Designing a minibinder against a bacterial DUF7718 protein

How does a small protein hold on to a surface where charged, polar and greasy groups lie side by side? Covering a greasy group is usually favorable, but covering a polar one strips away water that must be compensated, and every charge responds to its neighbors. This is the problem posed by our target, a bacterial DUF7718 domain-containing protein.

The target sequence: MTEKQYLILLDIDARKRHWHSTEARKVTKFVVQLEVRTGGTWKEVIRYDCAHDYAHKDCYDINGQCRKINLYIDYGAALTLADDDINENWEIYKEKFLKGEFP

The starting minibinder, 74 residues long: QLPTGAISFRITPAEYARLSEAVEDALYGSGAVTSVLLAYEEDEDGFVTERVFFRDRDGNLFKLYTEYLEADVQ

The predicted pose of the binder on its target:
Amino acid sequence: MTEKQYLILLDIDARKRHWHSTEARKVTKFVVQLEVRTGGTWKEVIRYDCAHDYAHKDCYDINGQCRKINLYIDYGAALTLADDDINENWEIYKEKFLKGEFP
Amino acid sequence: QLPTGAISFRITPAEYARLSEAVEDALYGSGAVTSVLLAYEEDEDGFVTERVFFRDRDGNLFKLYTEYLEADVQ
């Protein structure tokens, strides 16, 4: 099992967290997450992970309510999608989240 | 995923903890550092590599890294 973790500081109040494990060249577990700092703490805004043995995207509002979207793709593809989605859209997601909307 | 071509310095785990924090502080404070990426990798044998990549105002890319066995920090 190989494990990798990255924390990319996007701005003073925004960061992307990437974590995955690999076994026999296959991704076995992953998290890719956009976090935003508000009210003195870091909040989850978008989280891609593989809980329950499938890839999904969780969108959080500022109150911690969650909307879940099933991705129906393999974990390697989900990692790439997640990294690209957050890299491209994190500013929009942050703006919506801080307004009290789902991102 | 990880940047290439960094000017690289190997340091101890204790130095890494202190210096990676100082790199983040320079990003938020003076602006001498313009970007930061923190990376952690563990292989199948429990060998850990931790890296901080950062750029200065001139765009030079630096890497500080440390290596250790995960079991040694338990």
């Amino acid at each position: 099992m190989t494990e990798k973790q990255y924390l990319i500081l996007l701005d003073i109040d925004a960061r992307k967290r990437h974590w995955h494990s690999t076994e026999a060249r296959k991704v076995t577990k992953f998290v890719v997450q956009l976090e935003v700092r508000t009210g003195g703490t870091w909040k989850e805004v978008i989280r891609y992970d593989c809980a329950h043995d499938y890839a999904h995207k969780d969108c959080y509002d500022i109150n911690g309510q969650c909307r879940k979207i099933n991705l129906y793709i393999d974990y390697g593809a989900a990692l790439t999608l997640a990294d690209d989605d957050i890299n491209e859209n994190w500013e929009i997601y942050k703006e919506k989240f801080l307004k009290g909307e789902f991102p | 995923q990880l940047p290439t071509g960094a000017i690289s310095f190997r340091i101890t785990p204790a130095e890494y903890a202190r210096l990676s924090e100082a790199v983040e502080d320079a990003l938020y404070g003076s602006g001498a550092v313009t970007s930061v990426l923190l990376a952690y990798e563990e292989d199948e044998d429990g060998f850990v590599t931790e890296r901080v990549f950062f750029r200065d105002r001139d765009g030079n890319l630096f890497k500080l890294y440390t290596e250790y066995l995960e079991a040694d920090v338990q």

Nothing here is measured, since every structure and every outcome is a computed prediction. Each design makes replacements in the best binder so far, called the reference, and is compared with it. The first reference is the starting binder, which cannot be placed on the target with confidence.

Q: What happens with V to R at position 36, in the binder's second strand?

A: It is predicted to impair binding. Neither version has a reliable placement, so contacts cannot tell us why. V36 stays.

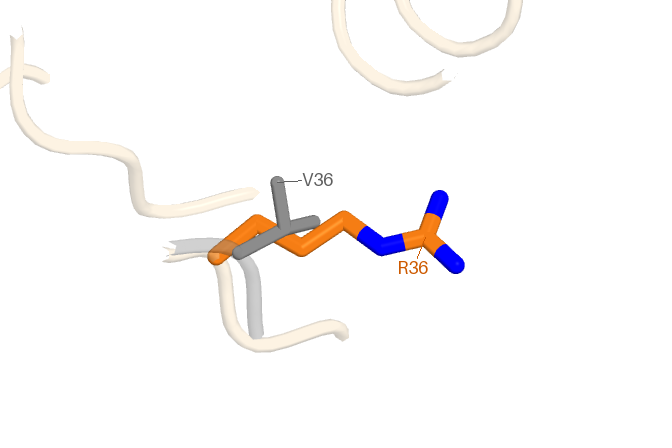
V to R at position 36, with the old binder laid onto the new pose, the old side chain gray and the new one orange; target residues, blue in close-ups, are too distant to be drawn. Each close-up shows one of several predicted models, with close polar atoms joined by dashes; only those that persist from model to model count as bonds in the text.

Q: What about Y to V at position 28, in the first helix?

A: Predicted binding is improved. The binder now takes a definite position, with V28 against the target's I12. Two hydrophobic side chains suit each other, though the uncertain starting structure leaves us no earlier contacts to compare. This design becomes the reference.

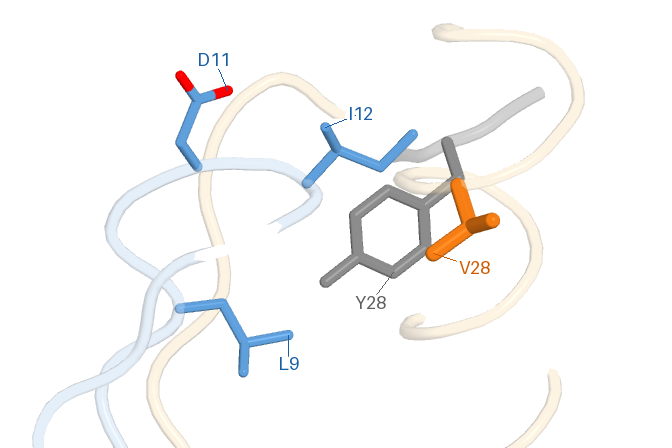
Y to V at position 28, with target residues L9, D11 and I12.

Q: Suppose we make E to K at position 42, in the second strand?

A: Computed binding goes up sharply. Both residues form a backbone hydrogen bond with the target's E3, but glutamate puts a negative charge beside that acid, whereas lysine lies against it and forms a salt bridge. Relief of repulsion, perhaps with the added attraction, is the likely reason. Elsewhere, binder Y40 gains contact with E3, and binder V28 loses its packing against target I12. K42 joins V28 in the reference.

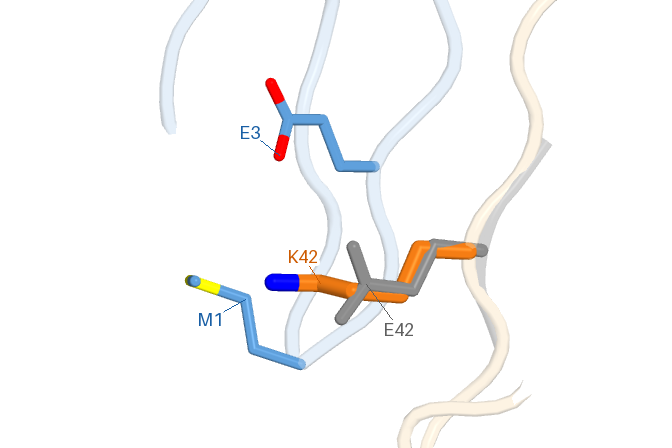
E to K at position 42, with target residues M1 and E3.

Q: How does L to V at position 38 fare together with E to I at position 44?

A: The pair is predicted to weaken binding greatly. In the strand, V38 keeps the backbone hydrogen bond to the target's L7 but loses leucine's packing against it. In the loop, E44 rests on target M1 and T2, which I44 only grazes. Either loss could matter, and this design cannot separate them.

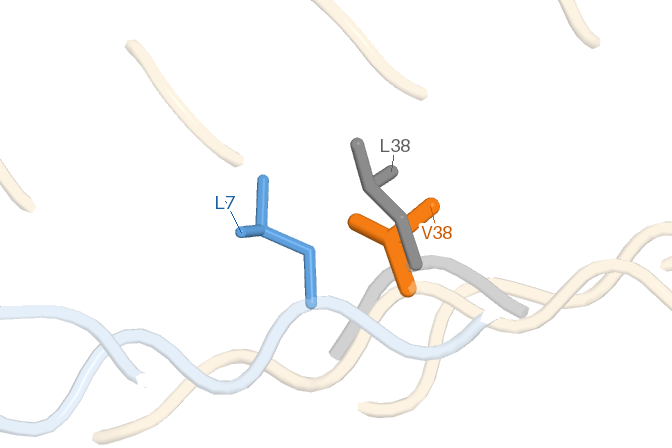
L to V at position 38, with target residue L7.

Q: And V to F at position 23, with K to S at position 42?

A: Predicted binding is essentially unchanged. Helix position 23 only brushes the target's L9 with either residue. S42 keeps the backbone bond to target E3 but gives up the packing and salt bridge, and binder Y40 also leaves E3. Unless F23 compensates, this suggests that removing glutamate from position 42 matters more than supplying a positive charge. The reference stands.

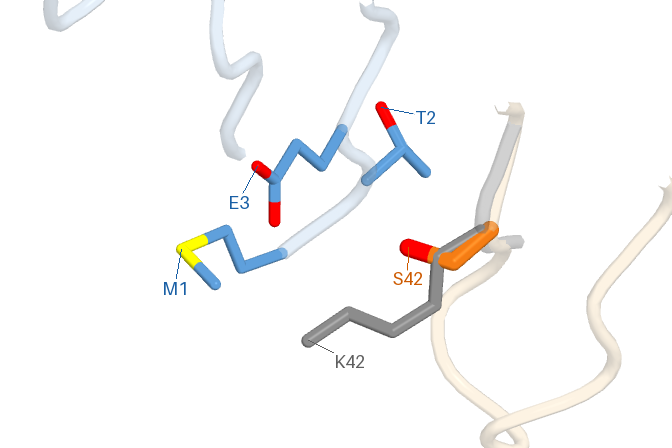
K to S at position 42, with target residues M1, T2 and E3.

Q: What would you expect from E to I at position 41?

A: Computed binding goes down. From the strand, E41 lies against the target's K4 and Y6 and hydrogen bonds to Y6. Isoleucine, whose side chain cannot hydrogen bond, keeps only K4. Losing Y6 probably outweighs a new contact between binder E24 and target L9.

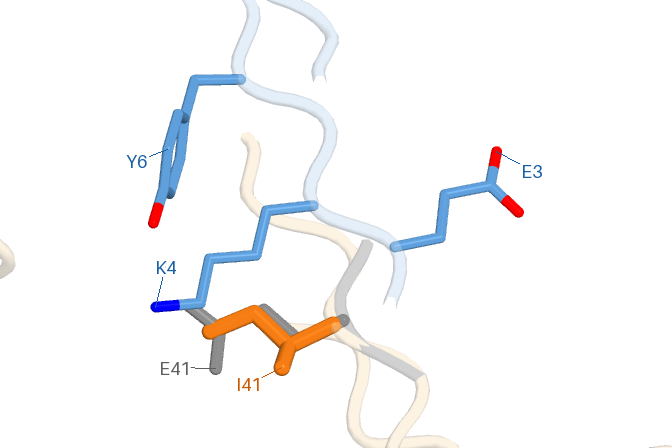
E to I at position 41, with target residues E3, K4 and Y6.

Q: What does L to F at position 38 do?

A: This replacement is predicted to be harmful. Like leucine, phenylalanine presses against the target's L7 and forms a backbone hydrogen bond with it, so the contacts do not explain the difference. L38 stays.

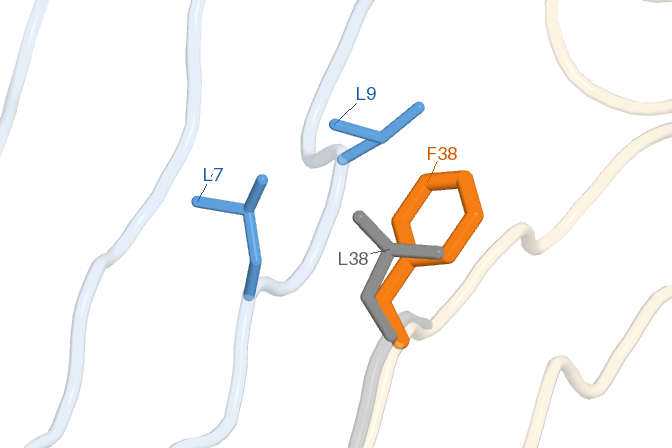
L to F at position 38, with target residues L7 and L9.

Q: What follows from L to R at position 37 plus Y to R at position 40?

A: Predicted binding is greatly reduced. L37 touches the target's Y6 and I8, while R37 reaches only I8. R40 keeps the backbone bond to target Q5 but loses tyrosine's packing against E3 and Q5. Binder E41 also loses both its packing and its hydrogen bond with Y6. The strand seems to fit less closely, but neither arginine can be blamed alone.

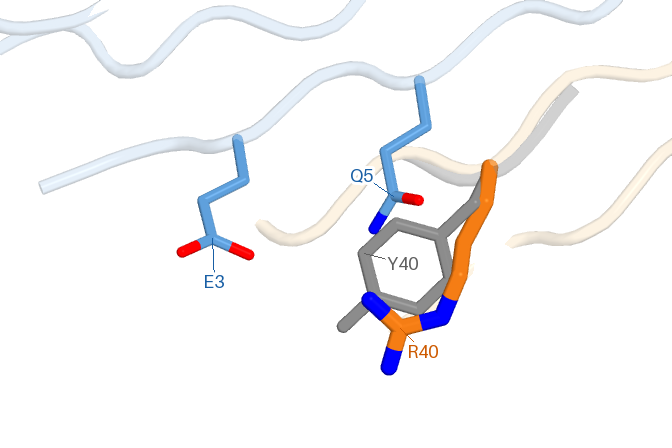
Y to R at position 40, with target residues E3 and Q5.

Q: How about A to W at position 26, with V to F at position 36?

A: Together they are predicted to be harmless, though no help. Helix position 26 makes no lasting target contact either way. F36 does what valine does, lying against the target's L9 and bonding to its backbone. Binder E44 loses contact with target M1 at no apparent cost. Neither replacement is kept.

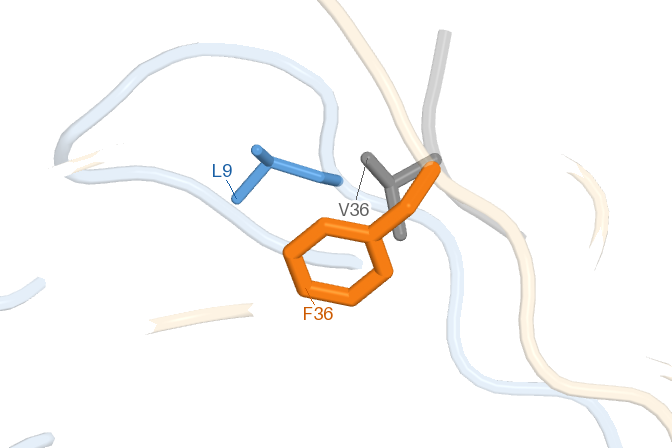
V to F at position 36, with target residue L9.

Q: What if we combine L to F at position 27 with V to Y at position 28?

A: This design is predicted to strengthen binding. L27 has no steady partner, but F27 settles against the target's L9 and D11. Y28 packs against target L9 and I12, which V28 only skims, while binder Y40 loses contact with target E3. The rings plausibly extend the helix's reach to this largely hydrophobic patch. Since tyrosine ranks below valine in the starting binder, its value may depend on context, and the credit goes to the pair. Both enter the reference, alongside K42.

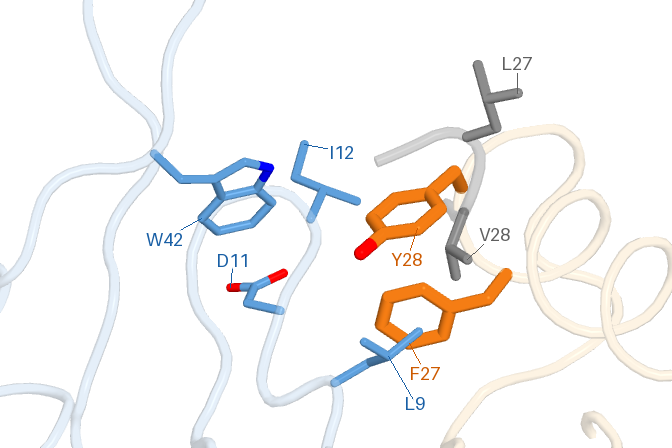
L to F at position 27 and V to Y at position 28, with target residues L9, D11, I12 and W42.

Q: Where do F to L at position 27 and E to P at position 41 take us?

A: Computed binding goes down steeply. The binder can no longer be placed reliably, so we cannot follow what becomes of F27's contacts with target L9 and D11, or E41's with target K4 and Y6. Proline lacks a backbone NH and often distorts strands, making it a reasonable suspect, but the missing ring may contribute.

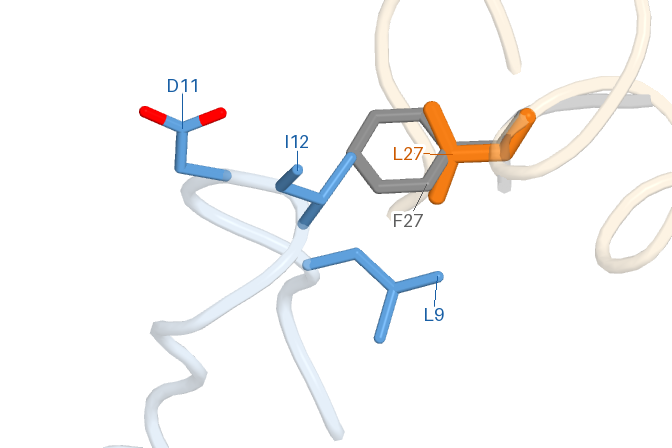
F to L at position 27, with the variant laid onto the earlier design's pose beside target residues L9, D11 and I12.

Q: What does V to R at position 36 do in the current reference?

A: It is predicted to impair binding severely. R36 retains valine's backbone bond and packing with the target's L9, although binder E41 stops packing against target Y6. The contacts explain little of so large an effect. Since valine and phenylalanine are both tolerated, a charge beside greasy L9 may be the trouble.

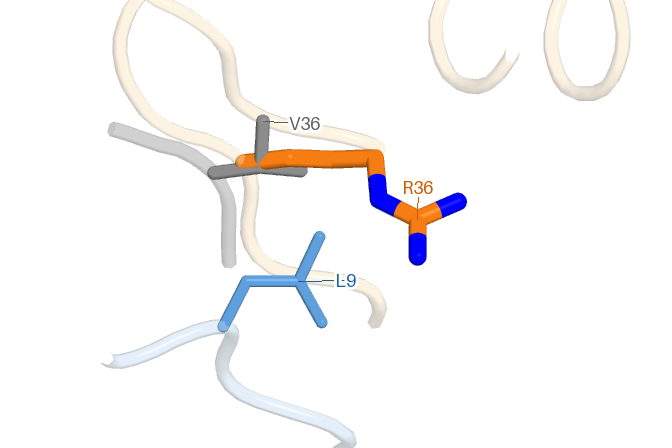
V to R at position 36, with target residue L9.

Q: And A to W at position 39, along the same strand?

A: Predicted binding is reduced. Alanine touches the target's Y6, and tryptophan reaches K4 as well, but the surroundings rearrange. Binder L2 leaves Y6, binder E41 loses its hydrogen bond to Y6, and binder L37 shifts from target I8 to Y6. Binder Y28 and Y40 gain contacts with target W42 and E3, respectively. The bulky ring probably disturbs more than these additions repay.

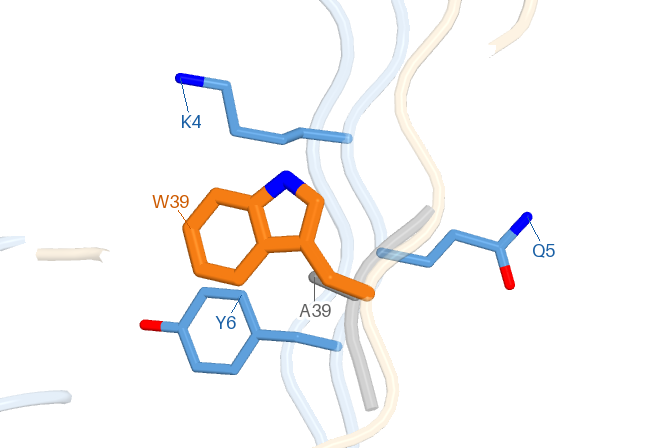
A to W at position 39, with target residues K4, Q5 and Y6.

Q: What happens with L to V at position 38 on its own?

A: Computed binding holds about level. Valine again keeps the backbone bond to target L7 and loses the packing, while binder Y40 picks up target E3 and binder E44 picks up target T2. This points to I44, or the combination, as the problem in the earlier pair, although the reference has since changed. We keep L38.

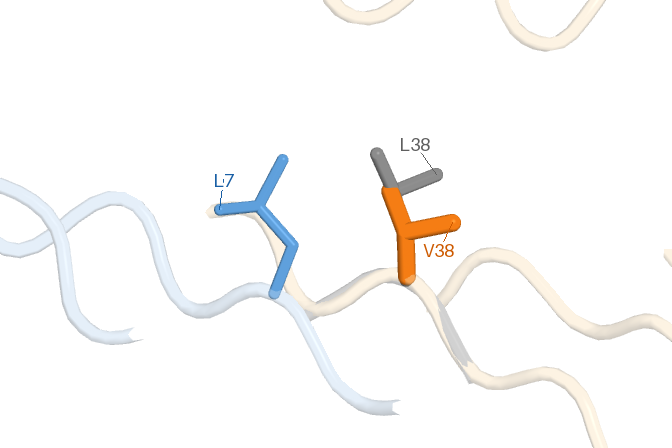
L to V at position 38, beside target residue L7.

Q: What would you expect from Y to D at position 28, with Y to R at position 40?

A: Predicted binding is roughly unchanged. D28 gives up tyrosine's packing against target L9 and I12, just brushing I12. R40 loses packing against target Q5 but keeps the backbone bond. Neither tyrosine appears essential, which hints that F27 drives the earlier gain in the helix and R37 the loss with two arginines, though neither is tested alone. The reference stands.

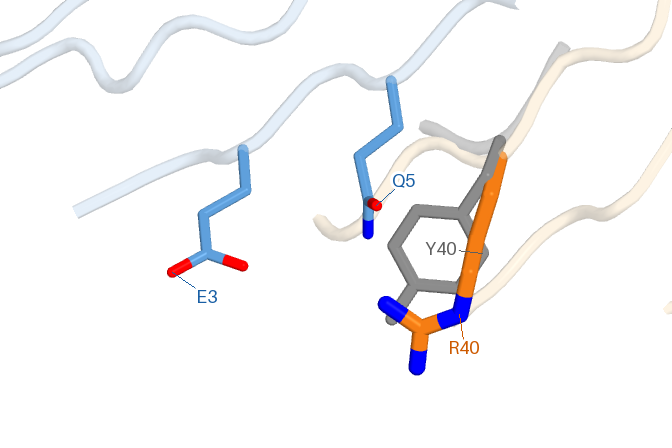
Y to R at position 40, beside target residues E3 and Q5.

Q: How does Y to L at position 40 compare?

A: It is predicted to be harmless, with no gain to carry forward. Leucine preserves both the backbone bond and the packing with the target's Q5, so an aromatic ring seems unnecessary here.

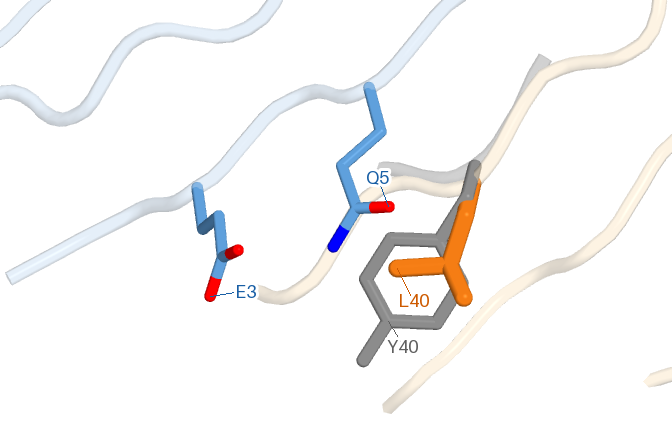
Y to L at position 40, with target residues E3 and Q5.

Q: What about E to A at position 24, with L to F at position 38?

A: Computed binding hardly moves, and the reference stays. In the helix, A24 loses glutamate's faint touch on the target's L9. F38 keeps the backbone bond and packing with target L7 and now also reaches L9, while binder Y40 gains target E3. The earlier penalty for F38 is not seen, perhaps because of A24 or the changes at positions 27 and 28.

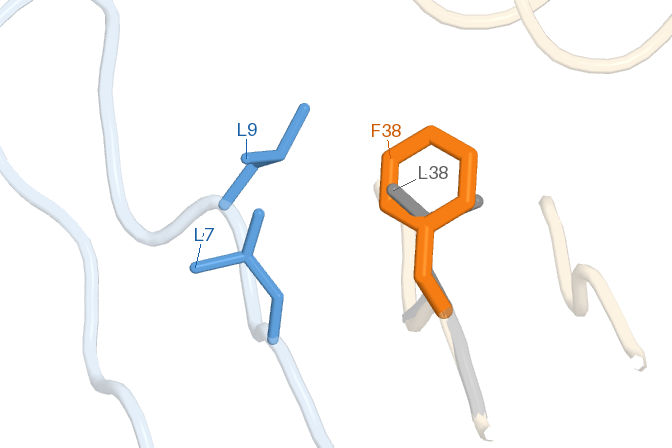
L to F at position 38, beside target residues L7 and L9.

The best design overall is therefore the reference carrying F27, Y28 and K42: QLPTGAISFRITPAEYARLSEAVEDAFYGSGAVTSVLLAYEKDEDGFVTERVFFRDRDGNLFKLYTEYLEADVQ

With position 28 back to tyrosine, it differs from the start only by L to F at position 27 and E to K at position 42. Its predicted binding is greatly improved, and its interface is modelled with confidence.

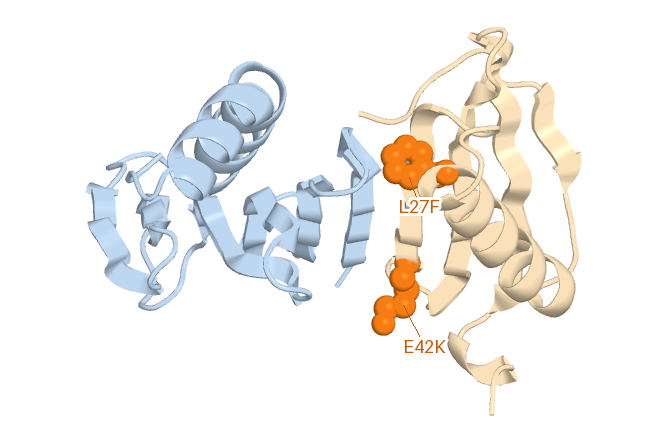
The whole final complex, with the target pale blue, the binder pale orange and the side chains that differ from the start as orange spheres.

So what does this target want? The predictions favor a strand that pairs with its own, with binder positions 36, 38, 40 and 42 bonding to the backbone of target L9, L7, Q5 and E3, respectively. They favor a hydrophobic residue at 36 and probably at 37, leucine as the safest choice at 38, and a small residue at 39. Position 40 is permissive. Glutamate suits 41, beside target K4 and Y6, and lysine suits 42, where serine also appears adequate.

Around the strand, the predictions favor F27 with Y28 over target L9, D11 and I12, the tyrosine seeming the more dispensable. Binder Q1 and L2 help cover target Y6, and E44 is best left beside target M1. They argue against an acid at 42, arginine at 36, tryptophan at 39 and isoleucine at 41, and, from paired replacements only, against proline at 41, arginine at 37 and isoleucine at 44.